# Shaping a nanobody against a sortilin N-terminal domain-containing protein

A tryptophan in a loop is the landmark of this site on the target, a sortilin N-terminal domain-containing protein from candidate bacterial phyla. Beside it run strands bearing nonpolar side chains, bordered by loops with charged ones.

Target sequence: MGGLPTKRTVNGFAVSPADPRTMYVAMRDGLFKSTDAGESWKPAGKGLRNLAAVAVNPRRPSEVYVATADGVIFRSTDGGTTWERQK

Starting nanobody (VHH): EVQLVESGGRLVRTGGSLRLSCAASGFTTNTLGYGWFRQAPGKEREVVAAIFWGGGSTWHADSVKGRFTISRDNAKNTVYLQMNSLKPEDTAVYYCAALRYDGDDSTIKFYWGQGTQVTVSS

Modelled complex:
Amino acid sequence: MGGLPTKRTVNGFAVSPADPRTMYVAMRDGLFKSTDAGESWKPAGKGLRNLAAVAVNPRRPSEVYVATADGVIFRSTDGGTTWERQK
Amino acid sequence: EVQLVESGGRLVRTGGSLRLSCAASGFTTNTLGYGWFRQAPGKEREVVAAIFWGGGSTWHADSVKGRFTISRDNAKNTVYLQMNSLKPEDTAVYYCAALRYDGDDSTIKFYWGQGTQVTVSS
Repeated sequence: MGGLPTKRTVNGFAVSPADPRTMYVAMRDGLFKSTDAGESWKPAGKGLRNLAAVAVNPRRPSEVYVATADGVIFRSTDGGTTWERQK
Repeated sequence: EVQLVESGGRLVRTGGSLRLSCAASGFTTNTLGYGWFRQAPGKEREVVAAIFWGGGSTWHADSVKGRFTISRDNAKNTVYLQMNSLKPEDTAVYYCAALRYDGDDSTIKFYWGQGTQVTVSS
């Protein structure tokens, strides 16, 4: 798919299993979060780039992981407000 | 500036199948993907399935995984939801939504259709 804005593709999507109004979209340009079932979105995780995946811990919904395309993993325990590189 | 029109909702029996369609018009740029949402009486709207440009990725909620499949036909600007093994719990208004960049491209937003009613009888 070479004809679309490749820098603006969605690479990951997650919905909190405990709160279906909370959603995350992972893109090359960063992470976006909604807490109103997609009515509005805000950038989440300042400085996160080149994202290939996002996941929410179903047993701890404030715990979110993102992975970059080159395999670096970041973890948040506060619903995507702050992030820590793993390993 | 964007219009989404759902069709195909109707009354079906438990165990039946139904295919919903969503025709998109009025935009072709800045769209990142599409989703199907549903809202049952007295409940909040929830995402059921989504499909995105990157890698042909799809996502399905656990409650419908293995039963519902989202797909699209880019030539017709149409998104589908194939619903199999329907249950009374699937009764809801189903909405199509387009995920697009919003405003100055600083954020993203779903743009919603009008909805189509699906009713699954016992």

Numbering runs sequentially along each chain and follows no antibody scheme. Every statement about binding, like every structure here, comes from computation rather than measurement. Each step changes the reference, meaning the best design so far.

1. How does the variant with W59D and F110N bind compared with the starting reference? The binder's Trp59, in CDR2, rests on target Phe13 and Val15, while Phe110, in CDR3, lies against target Gly38 and Trp41. The variant is predicted to bind about as well, and the reference stays. Asp59 keeps only Phe13, and Asn110 stays against Gly38 while hydrogen bonding to Trp41. The binder shifts, bringing its Phe37 onto target Ala37 and its Leu99 onto Trp41, while its Ile108 leaves target Val25. Gains may offset losses.

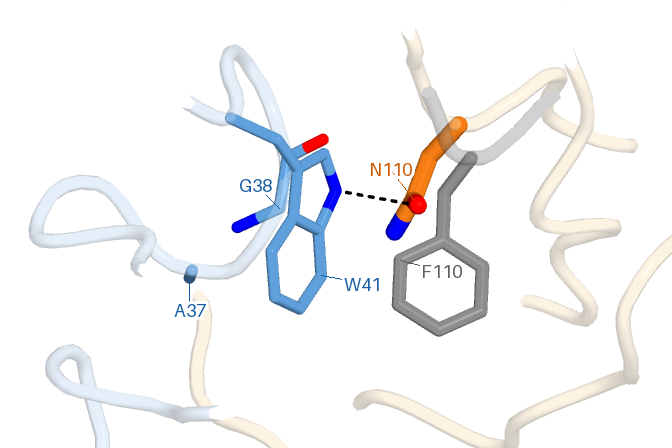
F110N beside target Ala37, Gly38 and Trp41, with the old side chain gray, the new one orange and target residues blue. Only one of the repeated predictions is pictured each time, with dashes for its possible hydrogen bonds; the discussion ignores those that don't recur across predictions.

2. Do D105W and K109F, both in CDR3, damage binding? Asp105 forms a salt bridge with target Arg8, and Lys109 grazes target Glu39 and Trp41. They don't; predicted binding improves, and both changes enter the reference. Trp105 finds no lasting partner, and Phe109 only brushes Trp41. These contacts do not explain the gain, and neither change can be credited alone.

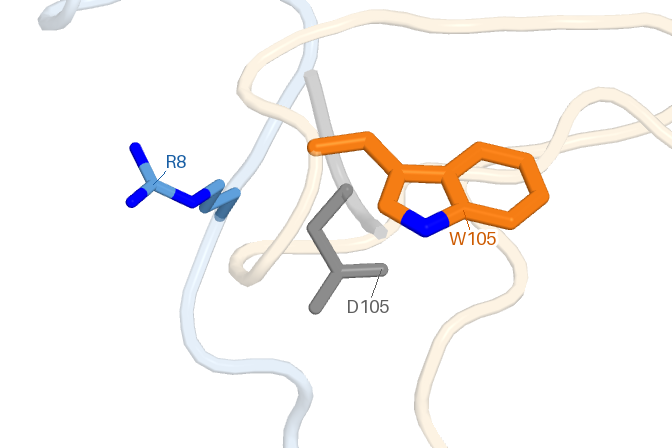
D105W shown with target Arg8.

3. Does Y101M reduce affinity? Tyr101, in CDR3, lies against target Arg8 and Met27. Yes, predicted affinity falls sharply, and Tyr101 stays. The variant cannot be placed reliably on the target, so its contacts are unknown. A broad, rigid ring probably supports the long arginine side chain better than a flexible methionine does.

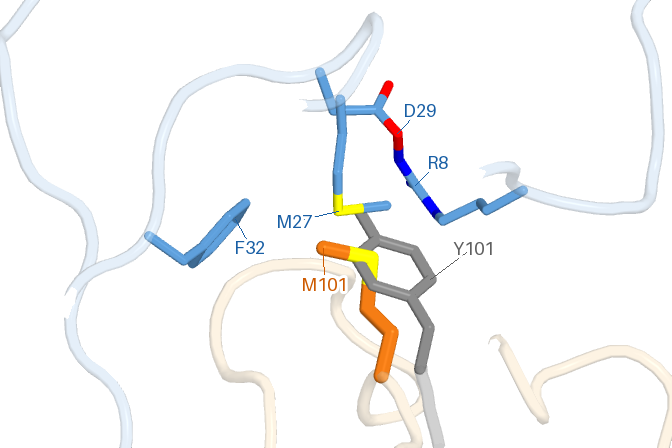
Y101M shown with target Arg8, Met27, Asp29 and Phe32.

4. After T28I and I108A, how well does the nanobody bind? Thr28, in CDR1, skims target Met1, while Ile108, in CDR3, nestles among target Val25, Phe32 and Trp41. It is expected to bind less well than before, so neither change is kept. Ile28 makes no stable contact. In a shifted pose, Ala108 retains only Trp41, with a hydrogen bond between their backbones, and binder Leu99 also meets Trp41. Alanine is probably too small for this nonpolar patch, though T28I may share the blame.

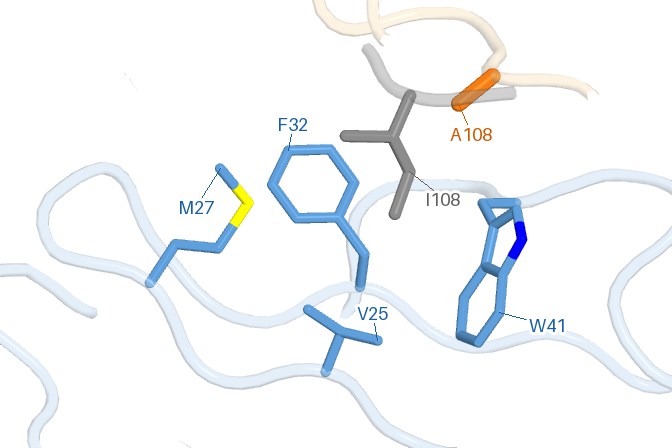
I108A shown with target Val25, Met27, Phe32 and Trp41.

5. Following T28E, how does the binder compare with the reference? Here Thr28, with its faint touch on target Met1, changes alone. The variant is predicted to bind worse and is set aside. Glu28 holds nothing on the target, although binder Trp105 gains a backbone hydrogen bond with target Arg8. The contacts offer no clear reason for the loss.

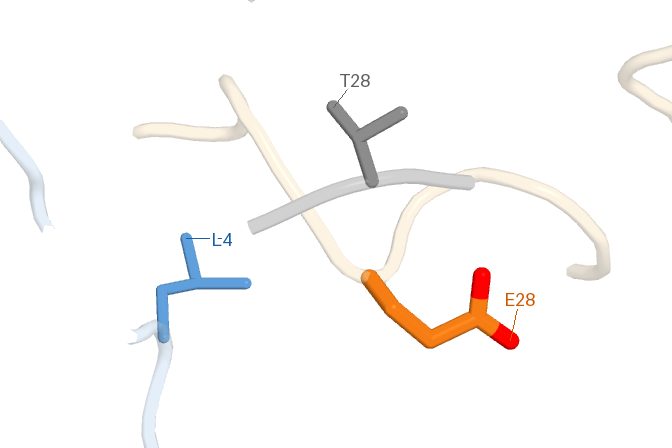
T28E shown with target Leu4.

6. How does the variant with L99Y and S106R bind relative to the reference? Both CDR3 residues make only glancing contact, Leu99 with target Val10 and Val25, and Ser106 with target Phe32 and Pro43. It is predicted to bind far more weakly, and both changes are dropped. No dependable bound arrangement emerges. Either larger side chain could crowd the interface, but their effects cannot be separated.

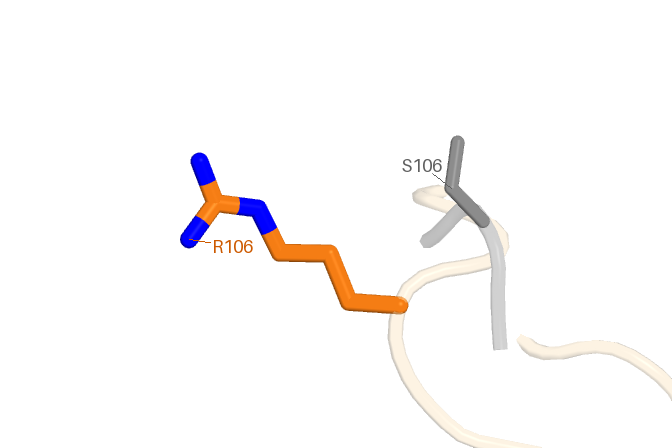
S106R, with the variant laid onto the earlier design's pose and no target residue near enough to draw.

7. Do T107Y and I108L harm binding? In the reference, Thr107 of CDR3 lightly meets target Phe32 and Trp41, and Ile108 sits against both of these and Val25. They do; modelled binding suffers greatly, and the reference stands. The variant's position is too uncertain to read contacts from. A bulky tyrosine next to a reshaped side chain may disturb this stretch of loop.

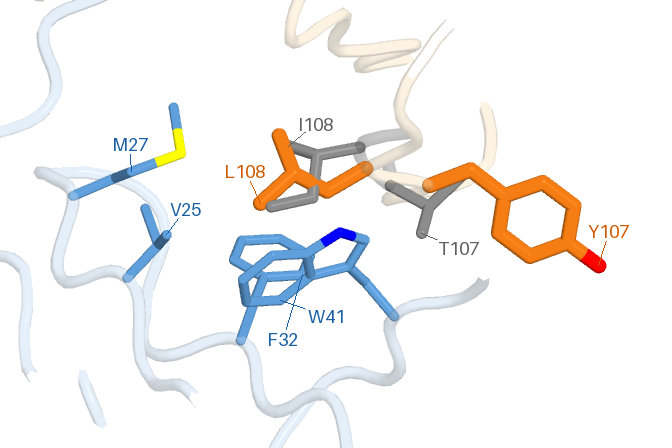
I108L and T107Y shown with target Val25, Met27, Phe32 and Trp41.

8. Does pairing T29S with I108L lower affinity? Thr29, in CDR1, has no regular partner on the target, while Ile108 occupies the patch formed by target Val25, Phe32 and Trp41. Yes, computed affinity drops steeply, and the pair is not adopted. No trustworthy pose is found, so contacts cannot explain why such chemically mild changes cost so much together.

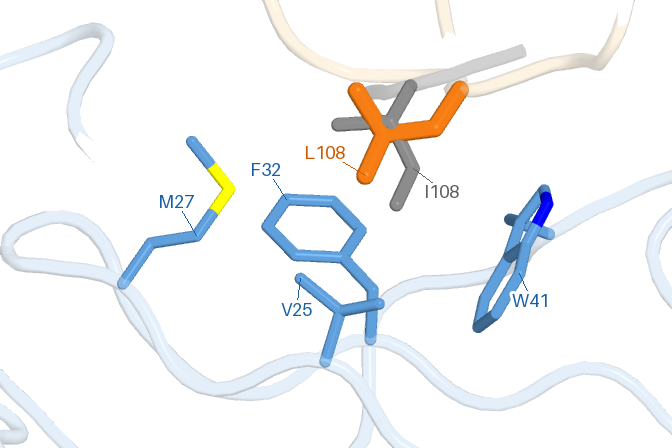
I108L shown with target Val25, Met27, Phe32 and Trp41.

9. After W53I and W105D, how well does the nanobody bind? Trp53, in CDR2, leans on target Met1 and Thr6, and Trp105, in CDR3, has no settled contact. It is expected to bind better than before and becomes the reference, still carrying Phe109. Ile53 just grazes target Thr9, while the restored Asp105 regains its salt bridge with target Arg8. That charge pairing plausibly helps, although the smaller residue at 53 may also contribute.

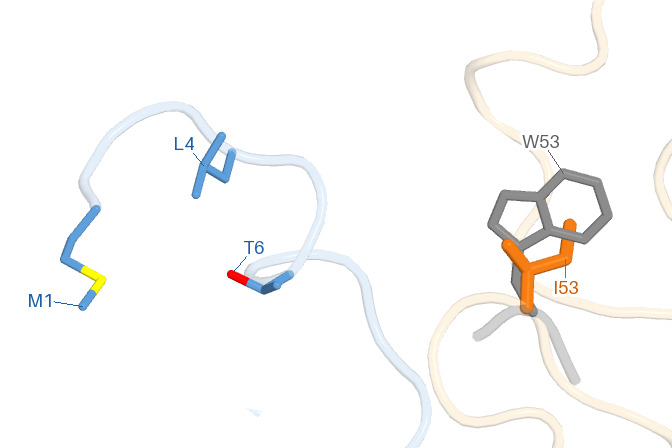
W53I shown with target Met1, Leu4 and Thr6.

10. Following S57T and Y101I, how does binding compare with the reference? Ser57, in CDR2, brushes target Val10, and Tyr101 rests on target Arg8 and Met27. Predicted binding is far worse, and neither change carries forward. Thr57 has no lasting contact, and Ile101 keeps Arg8 but loses Met27. The binder shifts, its Leu99 reaching target Trp41 as its Ile108 leaves target Val25. Given step 3, the missing tyrosine is the likelier cause.

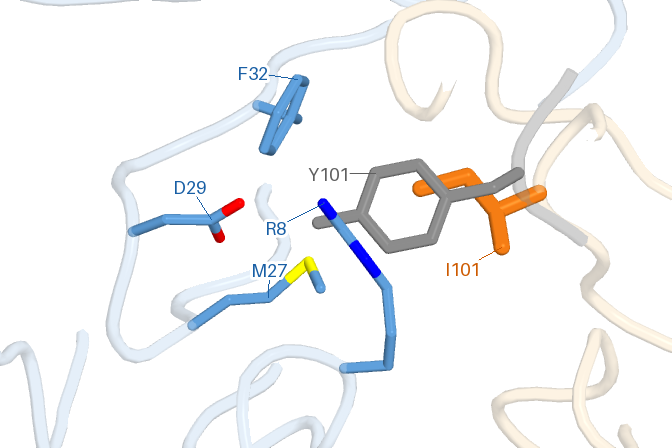
Y101I shown with target Arg8, Met27, Asp29 and Phe32.

11. How does the W59L variant bind compared with the reference? Trp59 covers Phe13 and Val15 on a target strand. The variant is predicted to bind far more weakly, so Trp59 stays. Its placement on the target is unresolved. Leucine may cover too little of this surface, yet size cannot be the whole story, since aspartate is tolerated here in step 1, alongside F110N and in a shifted pose.

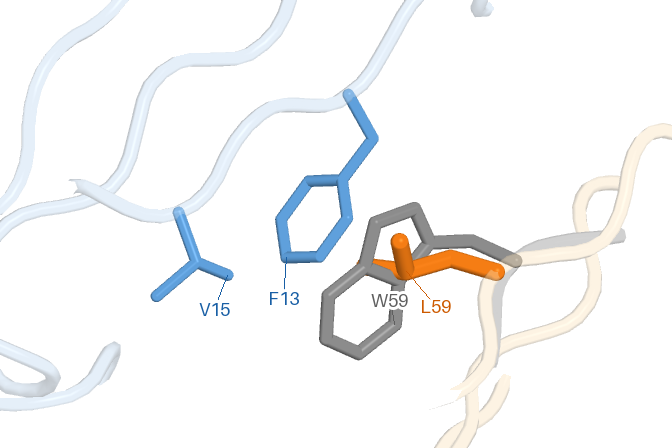
W59L shown with target Phe13 and Val15.

12. Do G103Y and I108L damage binding? Gly103, in CDR3, makes no consistent contact, and Ile108 sits against target Val25, Phe32 and Trp41. They don't; computed binding improves, and both join the reference. Tyr103 lies against target Pro5 and Arg8, while Leu108 keeps the partners of isoleucine. The added surface at 103 may explain the gain, though it is not tested alone. Leucine evidently can fit at 108, so the losses in steps 7 and 8 probably depend on the accompanying sequence.

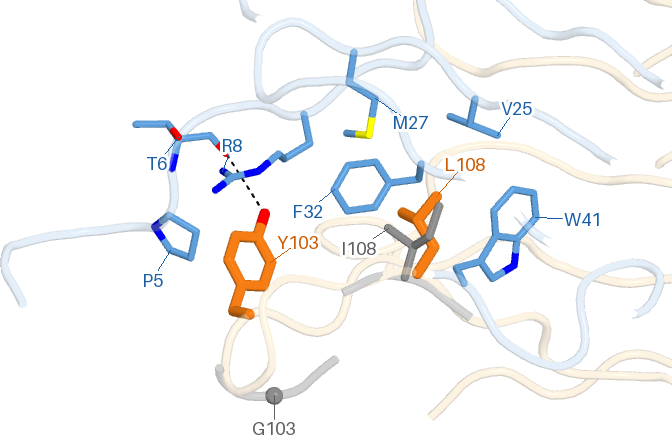
I108L and G103Y shown with target Pro5, Thr6, Arg8, Val25, Met27, Phe32 and Trp41.

13. Do T29S and T107S reduce affinity? Thr29 has no stable hold on the target, while Thr107 hydrogen bonds to the backbone of target Trp41. Yes, predicted affinity decreases, and both threonines stay. Neither serine makes a lasting contact, although binder Tyr101 gains contact with target Met27 and a hydrogen bond to target Asp29. Threonine's methyl group may help aim the hydroxyl at 107, but a cost from T29S is also possible.

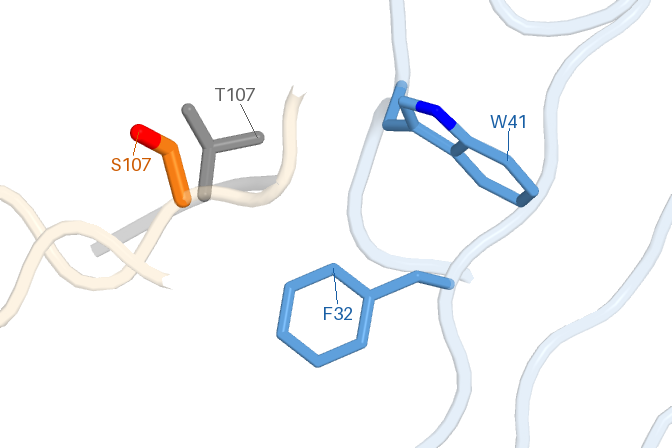
T107S shown with target Phe32 and Trp41.

14. After Y103D, how well does the nanobody bind? Tyr103 lies against target Pro5 and Arg8. It is expected to bind better than before, and Asp103 enters the reference. The new side chain trades those packing contacts for a salt bridge with Arg8. Because the change comes alone, it suggests that a negative charge here suits the arginine better than an aromatic ring.

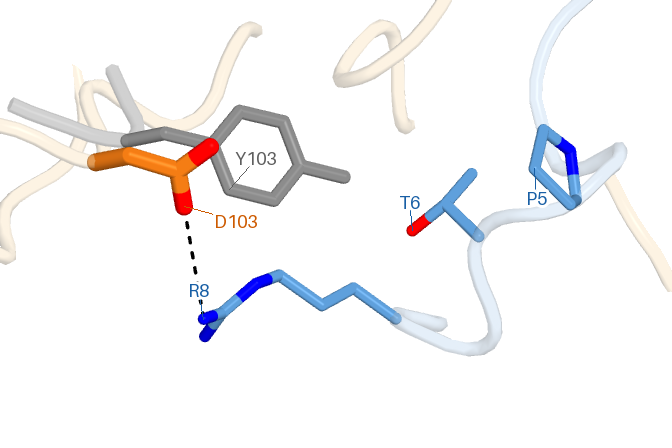
Y103D shown with target Pro5, Thr6 and Arg8.

15. Following L32F, how does the binder compare with the reference? Leu32, in CDR1, fits among target Arg8, Val10 and Met27. The variant is modelled as binding far worse, and Leu32 stays. No reliable complex emerges. Both residues are nonpolar, so the likely trouble is shape, with the larger, rigid ring overfilling the space.

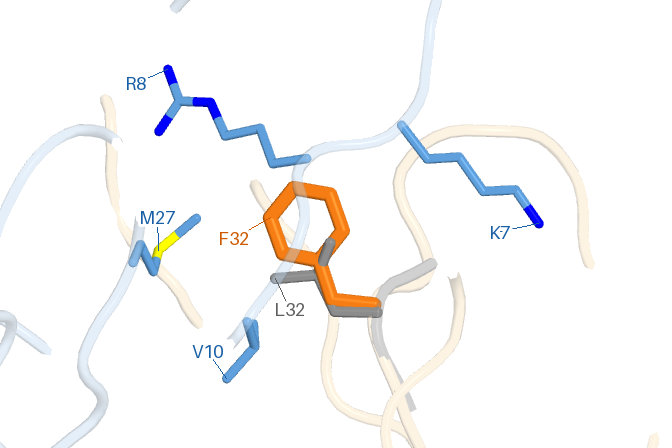
L32F shown with target Lys7, Arg8, Val10 and Met27.

16. How does the variant with F52Y and Y101T bind relative to the reference? Phe52, in CDR2, presses against target Val10 and Phe13, and Tyr101 against target Arg8. It is predicted to bind far more weakly, and the reference is unchanged. Its contacts cannot be established. Losing Tyr101 could account for this, as in step 3, though a new hydroxyl at 52 may also sit poorly against nonpolar neighbors.

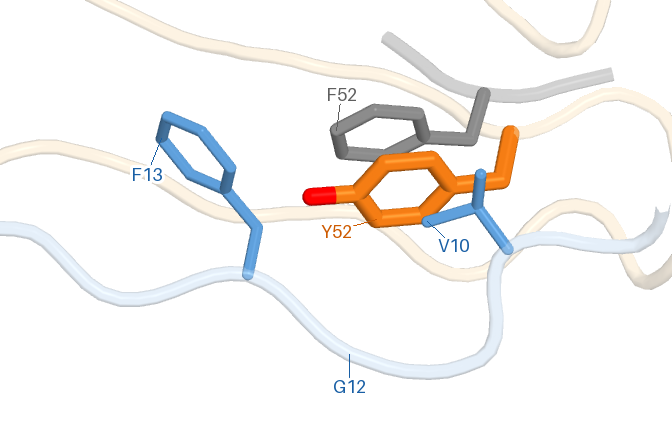
F52Y shown with target Val10, Gly12 and Phe13.

The best design overall comes from step 14. It differs from the start by W53I, G103D, I108L and K109F, and it is predicted to bind far better, with a confidently modelled interface.

Final sequence: EVQLVESGGRLVRTGGSLRLSCAASGFTTNTLGYGWFRQAPGKEREVVAAIFIGGGSTWHADSVKGRFTISRDNAKNTVYLQMNSLKPEDTAVYYCAALRYDDDDSTLFFYWGQGTQVTVSS

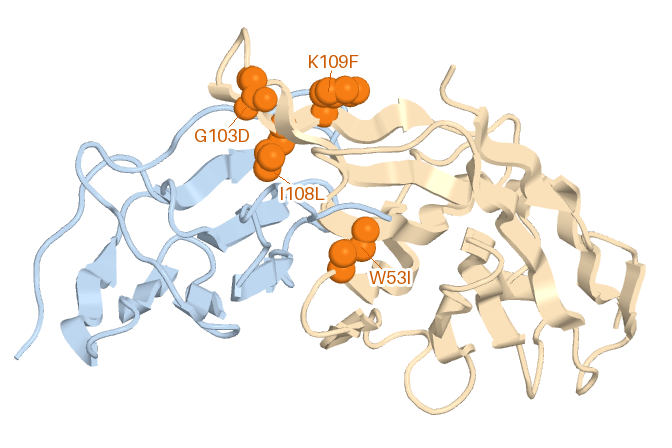
The whole final complex, with the target pale blue, the binder pale orange and side chains that differ from the start as orange spheres.

On this target, the predictions favor nonpolar cover for the strands. The binder's Leu32 meets target Val10 and Met27, its aromatic Phe52 and Trp59 span target Val10, Phe13 and Val15, and its framework Phe37 and Val47 meet target Met23. Around target Trp41, they favor leucine or isoleucine at binder position 108, supported by Leu99 and Phe110, with Thr107 hydrogen bonding to the target backbone. At the charged border, target Arg8 is best served by the ring of binder Tyr101 and a nearby acid, Asp103, while binder Glu44 pairs with target Arg21.

The predictions argue against replacing the binder's Tyr101, and against phenylalanine at 32, leucine at 59 or glutamate at 28. Less directly, since the evidence comes from paired changes, they discourage alanine at 108, replacing Thr29 or Thr107, and adding bulk at 99 and 106.